Biochemist: The target is an SH3b domain-containing protein from Sphingomonadales: MASRIRFNSGMKRFIPLLLAAAFAGTPAAAQDSDATKGLSGLPTPRWVSIASGEANMRAGPGEAYPVTWTYKRKGLPVEVIREWGIWRQVRDPDGETGWMNKNLLSGKRTAMVRGKIANLYARAEFSSRPVWRAEPGVVADIQVCDEGWCRLSLGGRNGYVLAVDLWGVYKGETID

The starting binder is: MRLDIKISRRSNIFKIRDGGRSFYFRASADDIDEFAERIENMTIAEIKRRDGLRLIAEYDDDD

Structure prediction before any mutation:
């Protein structure tokens, strides 16, 4: 379908709303996460996990910036919200933000149970059998997420839980 | 279950999450490296009783 060019009406009316149609460049570009990618070619925001048993978070993207927090939780899911060179600005489960060297992070997807004890089910449905329970703060590997359910793995146990009960996964995100 | 721990060496604070509750403890500057190494193997009850660690805040995590 070729674009239609009919502007004759605008000549007799001042259409201030049509001048606000400079608005036209907004929706599709904002949807494309490629506009937020850094040099890594990976989208922002995105989930990663801490790859080290000791990981420094800094006030800025560089070794000269002071360390604000040292994390002692390998596998903790954190959200990359910005990139600068080899540095990633991350957000932790407490809402704390700061910068980590990319070498402290892994693309391995994990999730932390948040809020309350989570029942995990044999299948991605509430009518299926509960197979284990996880306290808040438990971190497990994500095997799959689909249609609002994630299958988690920890210590030889597997089970399905609602993605909304997790830190480490976006609403409606598919992970396969 | 392993505690979720982060450490601010600038303020000598340990932030610990256990079972949906958050705890902030302050340590002396002389002891912070020793506690950082040991605290991973302690329960929250043991941490609360440990001389040299002072609880400065405790609250339930928000959902």
């Amino acid at each position: 379908m070729a674009s239609r060019i009919r502007f004759n009406s605008g000549m007799k009316r001042f259409i201030p709303l049509l001048l606000a149609a400079a608005f036209a460049g907004t929706p599709a570009a904002a949807q494309d996460s490629d506009a937020t990618k850094g040099l890594s070619g990976l989208p922002t925001p995105r989930w990663v996990s801490i790859a080290s048993g000791e990981a420094n978070m800094r006030a800025g993207p560089g070794e000269a910036y002071p360390v604000t927090w040292t994390y002692k939780r390998k596998g903790l899911p954190v959200e990359v919200i910005r990139e600068w060179g080899i540095w990633r600005q991350v957000r932790d489960p407490d809402g704390e933000t700061g910068w980590m060297n990319k070498n402290l992070l892994s693309g391995k997807r994990t999730a932390m149970v948040r809020g309350k004890i989570a029942n995990l089910y044999a299948r991605a449905e509430f009518s299926s059998r509960p197979v284990w329970r996880a306290e808040p703060g438990v971190v497990a590997d994500i095997q799959v997420c689909d249609e609002g359910w994630c299958r988690l793995s920890l210590g030889g146990r597997n089970g399905y839980v609602l993605a909304v009960d997790l830190w480490g996964v976006y609403k409606g995100e598919t992970i396969d | 279950m392993r505690l979720d721990i982060k450490i601010s060496r600038r303020s000598n604070i340990f932030k610990i999450r256990d079972g949906g509750r958050s705890f902030y403890f302050r340590a002396s500057a002389d002891d912070i490296d020793e506690f950082a190494e040991r605290i991973e193997n302690m329960t929250i009850a043991e941490i609360k009783r440990r001389d040299g660690l002072r609880l400065i805040a405790e609250y339930d995590d928000d959902d």

Structural biologist: Every structure and binding outcome here is a computed prediction, not a measurement.

Biochemist: What happens with leucine in place of both Ile5 and Lys6, and methionine in place of Ala36?

Structural biologist: A large predicted loss, with no reliable binding pose. In the baseline, binder Lys6 rests against target Trp69 and Tyr71 and forms salt bridges with Asp92 and Asp94. Leucine cannot make those bridges, a plausible cause, though three swaps arrive together.

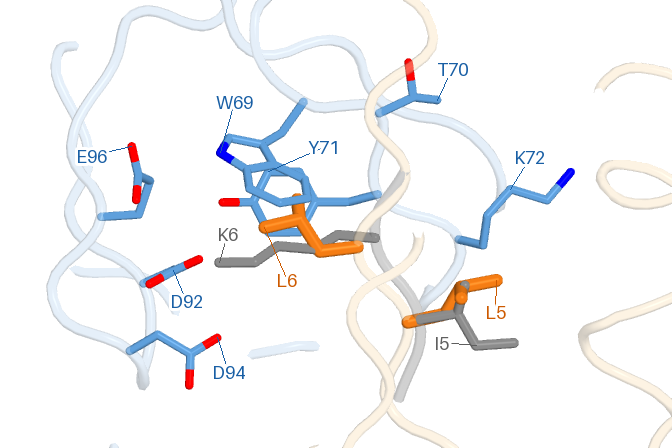
Leucines in place of Ile5 and Lys6, overlaid on the earlier pose near target Trp69, Lys72 and Asp92, with old side chains gray, new ones orange and target residues blue. Throughout, dashed lines are the polar contacts of just the one model drawn; only those that persist from model to model count as bonds in the text.

Biochemist: And asparagine in place of Arg2?

Structural biologist: The prediction hardly moves, so the baseline stays. Either side chain in this binder loop only grazes target Arg73.

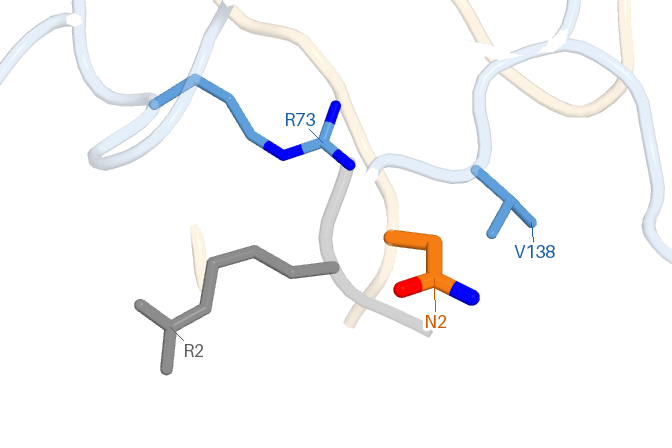
Asparagine in place of Arg2 near target Arg73 and Val138, with the old binder overlaid on the new pose.

Biochemist: How about glutamate in place of Asp4, and arginine in place of both Ile5 and Tyr24?

Structural biologist: That brings a large predicted loss and no dependable pose. Binder Ile5 lies against target Lys72, and their backbones hydrogen-bond. Arginine there might be repelled by the lysine, but that swap isn't isolated.

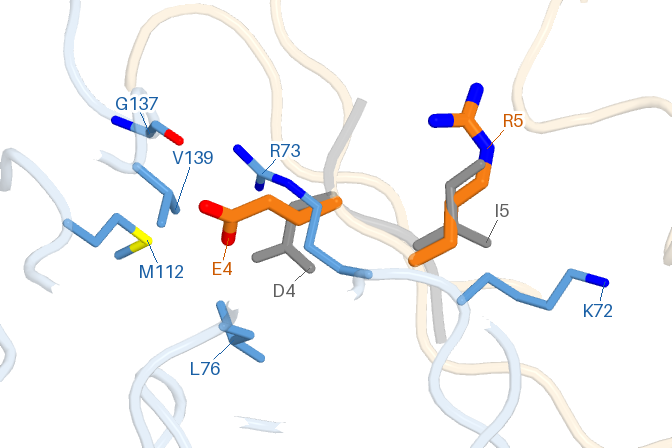
Glutamate in place of Asp4 and arginine in place of Ile5, overlaid on the earlier pose near target Lys72 and Arg73.

Biochemist: Arginine in place of Lys6, valine in place of Ile7 and glycine in place of Asn41?

Structural biologist: The predicted loss is large, and the pose uncertain. Binder Ile7 pairs its backbone with target Thr70 and touches Lys72. Valine is shorter, and arginine keeps the charge but changes the shape, so even conservative swaps may disturb this strand.

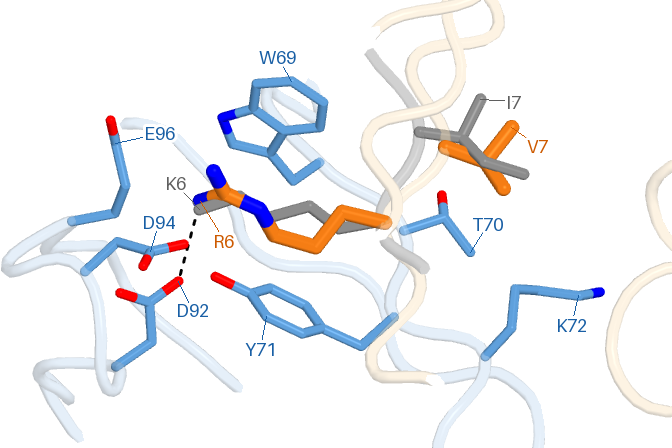
Arginine in place of Lys6 and valine in place of Ile7, near target Trp69, Thr70, Lys72 and Asp94.

Biochemist: What about tryptophan in place of Ile5, arginine in place of Lys6 and tyrosine in place of Arg9?

Structural biologist: Another large predicted loss, without a trustworthy pose. Binder Arg9 only brushes target Thr70, so I suspect the bulkier residues at 5 and 6, where the strands pair.

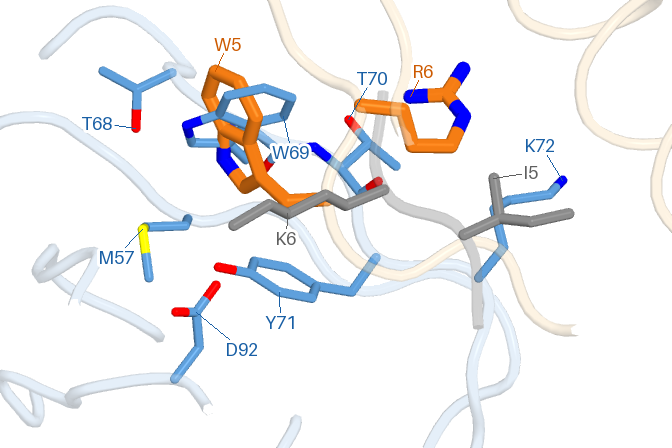
Tryptophan in place of Ile5 and arginine in place of Lys6, overlaid on the earlier pose near target Trp69, Tyr71 and Lys72.

Biochemist: Take asparagine in place of Arg2, lysine in place of Gly19 and leucine in place of Arg50.

Structural biologist: A predicted gain, and all three enter the baseline. The pose shifts, and binder Lys19 leans on target Glu135, which glycine scarcely reached. Their opposite charges may help, though no salt bridge appears. Asn2 alone was neutral, and position 50 stays clear of the target, but the credit can't be assigned.

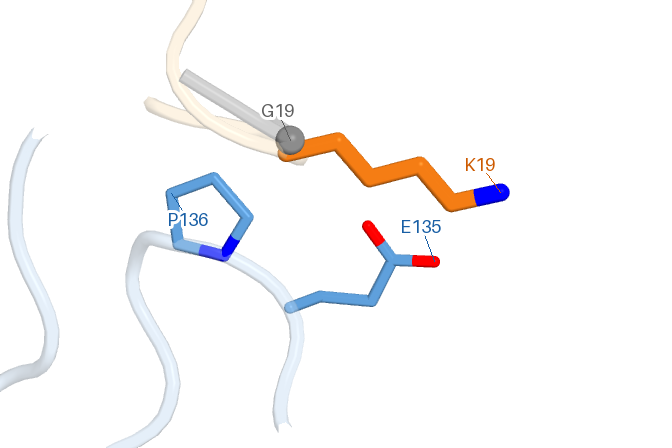
Lysine in place of Gly19 near target Glu135 and Pro136, with the old binder overlaid on the new pose.

Biochemist: From there, threonine in place of Asp4, asparagine in place of Ser8 and proline in place of Ala29?

Structural biologist: No real predicted change, so none is kept. Binder position 4 trades a salt bridge with target Arg73 for a hydrogen bond and adds contact with Leu76. Binder Asn8 still touches target Trp69 and hydrogen-bonds to the Thr68 backbone. New contacts need not add up to a gain.

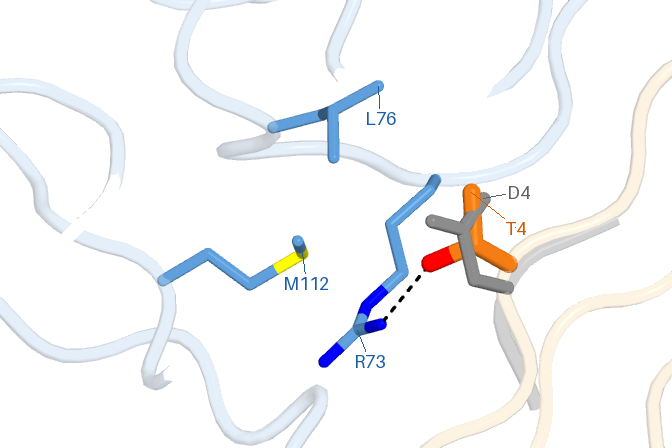
Threonine in place of Asp4, near target Arg73, Leu76 and Met112.

Biochemist: Tryptophan in place of Ile13, glycine in place of Lys15 and serine in place of Glu58?

Structural biologist: A large loss is predicted, with no settled pose. Binder Lys15 lies on target Trp69 and bridges to Asp94. Glycine can do neither and tends to destabilize strands, although the tryptophan could also crowd this spot.

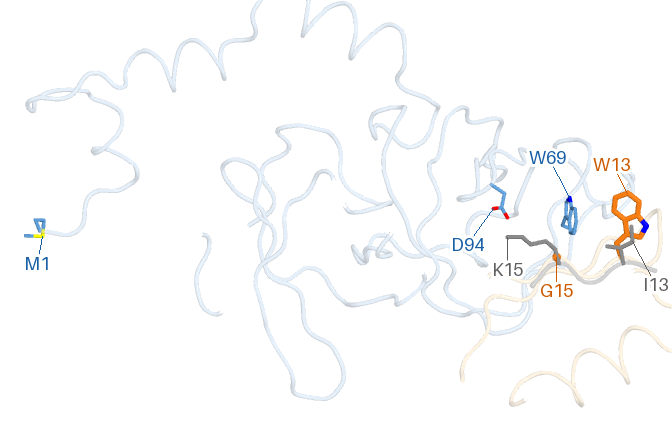
Glycine in place of Lys15 and tryptophan in place of Ile13, near target Trp69 and Asp94.

Biochemist: How does this round fare: serine in place of Asp4, glutamate in place of Lys6 and isoleucine in place of Glu40?

Structural biologist: It gives a large predicted loss and no credible pose. Glutamate at binder position 6 would face target Asp92 and Asp94, turning attraction into repulsion. That seems the likeliest cause, though serine also gives up the bridge to target Arg73.

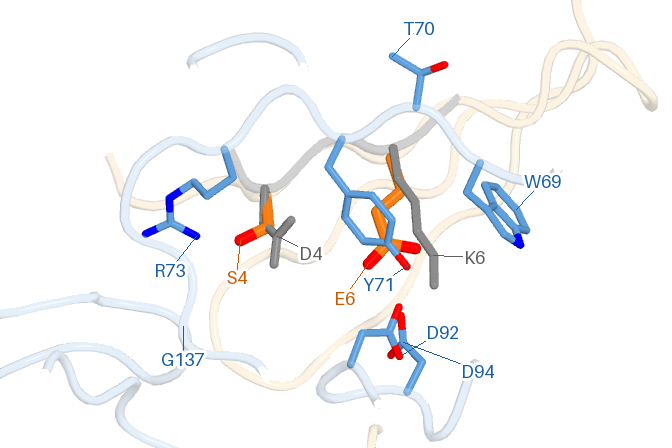
Glutamate in place of Lys6 and serine in place of Asp4, overlaid on the earlier pose near target Arg73, Asp92 and Asp94.

Biochemist: Leucine in place of both Ala57 and Glu58, with asparagine in place of Asp62?

Structural biologist: A predicted loss, so the baseline holds. The pose shifts, binder Asn62 meets target Gly115, and binder Arg9 gains contacts with target Val67 and Thr68. Neither leucine engages the target, and the contacts don't explain the decline.

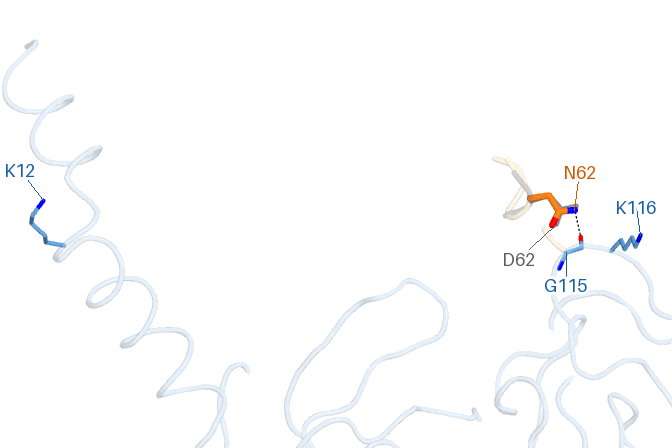
Asparagine in place of Asp62, near target Gly115 and Lys116.

Biochemist: What about threonine in place of Asp4, proline in place of Ala29 and asparagine in place of Asp61?

Structural biologist: The predicted gain is large, and this becomes the baseline. In a shifted pose, binder Thr4 hydrogen-bonds to target Arg73 and nestles against it and Leu76, which suits a side chain bearing both a hydroxyl and a methyl. Binder Glu40 also settles against target Lys72, while Pro29 and Asn61 make no lasting contact. Yet Thr4 and Pro29 were neutral alongside Asn8, so the gain belongs to the combination.

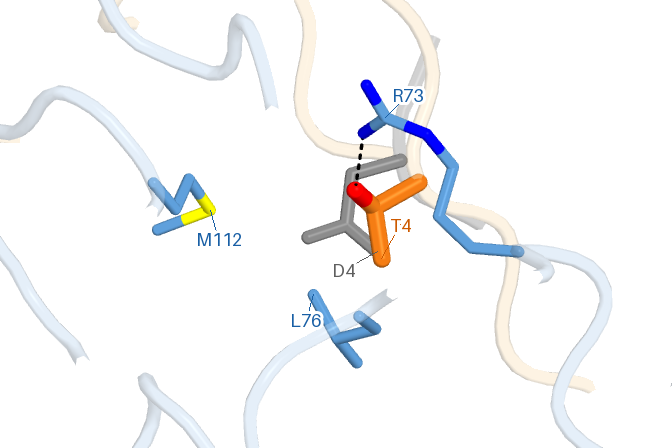
Threonine in place of Asp4, beside target Arg73, Leu76 and Met112.

Biochemist: And aspartate in place of Ile5, alone?

Structural biologist: A large predicted loss. Binder Asp5 keeps the backbone bond to target Lys72 and gains a salt bridge with Arg73, but sits near the like-charged Asp94. As the pose shifts, binder Thr4 loses its hold on target Arg73 and Leu76, and binder Arg17 approaches that same arginine. The new bridge apparently costs more than it brings.

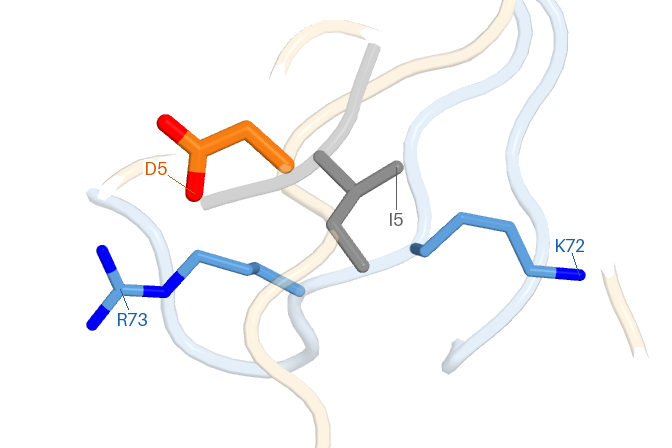
Aspartate in place of Ile5, near target Lys72 and Arg73.

Biochemist: Serine in place of Ile7, phenylalanine in place of Arg17 and leucine in place of Glu58?

Structural biologist: Here the prediction is a large loss, with no convincing pose. Serine lacks the bulk that binder Ile7 sets against target Lys72, and phenylalanine cannot replace binder Arg17's salt bridge to target Asp94. Either could matter.

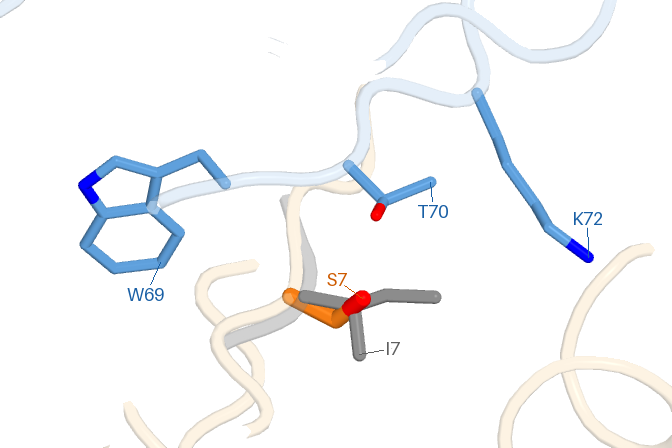
Serine in place of Ile7, near target Trp69, Thr70 and Lys72.

Biochemist: Leucine in place of both Arg10 and Lys19, plus alanine in place of Glu40?

Structural biologist: That is a large predicted loss. Binder Leu19 still reaches target Glu135, but Ala40, on the binder's helix, gives up glutamate's packing and salt bridge with target Lys72. The pose moves, parting binder Ile7 from that lysine and breaking binder Arg17's bridge to target Asp94. Weaker support around Lys72 may contribute.

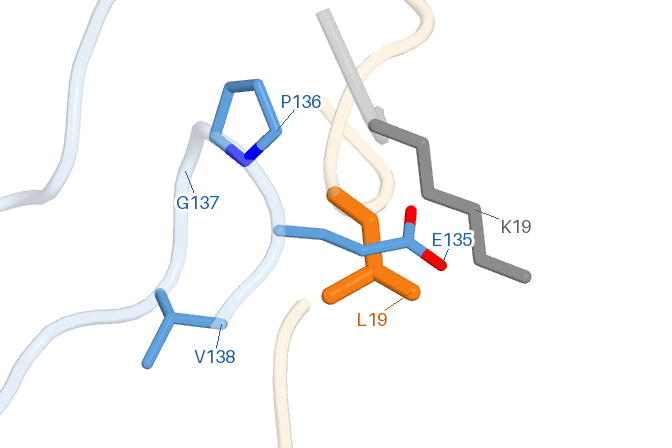
Leucine in place of Lys19, near target Glu135 and Pro136.

Biochemist: Glutamate in place of Arg10, glutamine in place of Glu40 and lysine in place of Asp62?

Structural biologist: Predicted binding is about level, and the baseline stands. Binder Gln40 keeps the packing against target Lys72 without the salt bridge, suggesting that reach matters more than charge here. The other two positions lose only glancing contacts.

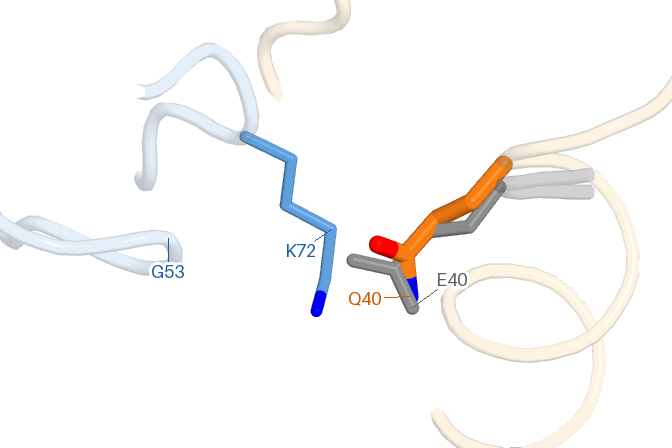
Glutamine in place of Glu40, near target Lys72 and Gly53.

Biochemist: And isoleucine in place of Tyr24?

Structural biologist: A predicted gain, and the swap is kept. Neither residue steadily touches the target, but binder Ile13 now packs against target Trp69, while binder Lys15 loses packing with target Asp94 and keeps the salt bridge. Isoleucine favors strands and may adjust the binder's sheet, though the contacts leave the cause open.

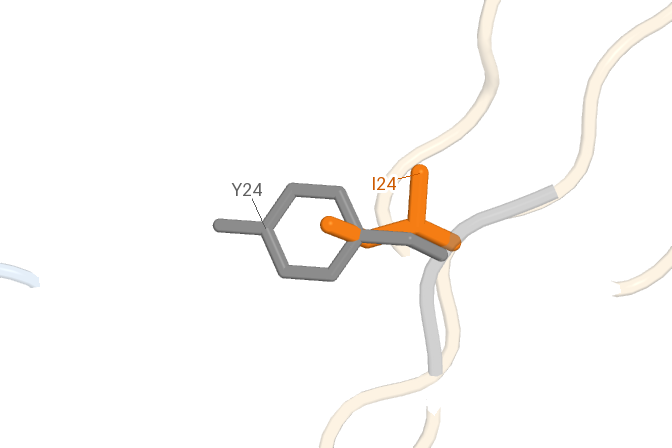
Isoleucine in place of Tyr24, with no target residue close enough to draw.

Biochemist: Which design comes out best overall?

Structural biologist: That one, a large predicted gain over the start, with a confidently modelled interface. It carries Asn2, Thr4, Lys19, Ile24, Pro29, Leu50 and Asn61: MNLTIKISRRSNIFKIRDKGRSFIFRASPDDIDEFAERIENMTIAEIKRLDGLRLIAEYDNDD

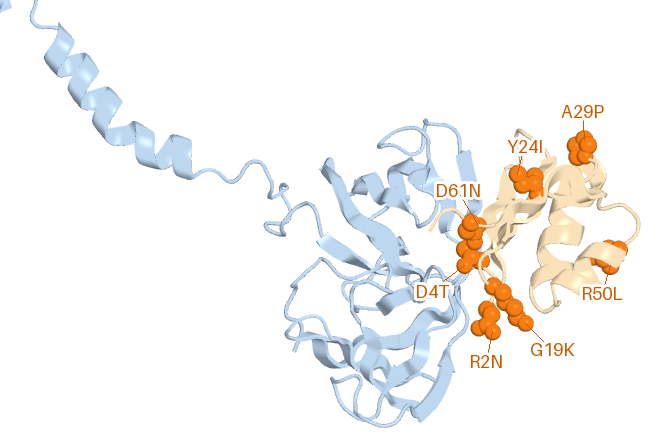
The final complex, with the target pale blue, the binder pale orange and side chains that differ from the start as orange spheres.

Biochemist: So what does this target want from a binder?

Structural biologist: The predictions favor a strand whose Ile5 and Ile7 pair backbones with target Lys72 and Thr70. They favor positive side chains at binder positions 6, 15 and 17 facing target Asp92 and Asp94, with both lysines and Ile13 lying against target Trp69. On the binder's flanks, the best design has small, polar Thr4 by target Arg73 and Leu76, Lys19 by target Glu135, and a long polar residue at 40 reaching target Lys72. Isoleucine at 24 helps, apparently indirectly.

They disfavor aspartate at 5, and every variant altering positions 5, 6, 7, 15 or 17, or putting a nonpolar residue at 40, shows a large predicted loss. Most of those swaps come in groups, so the case for preserving that core is stronger than the case against any one replacement.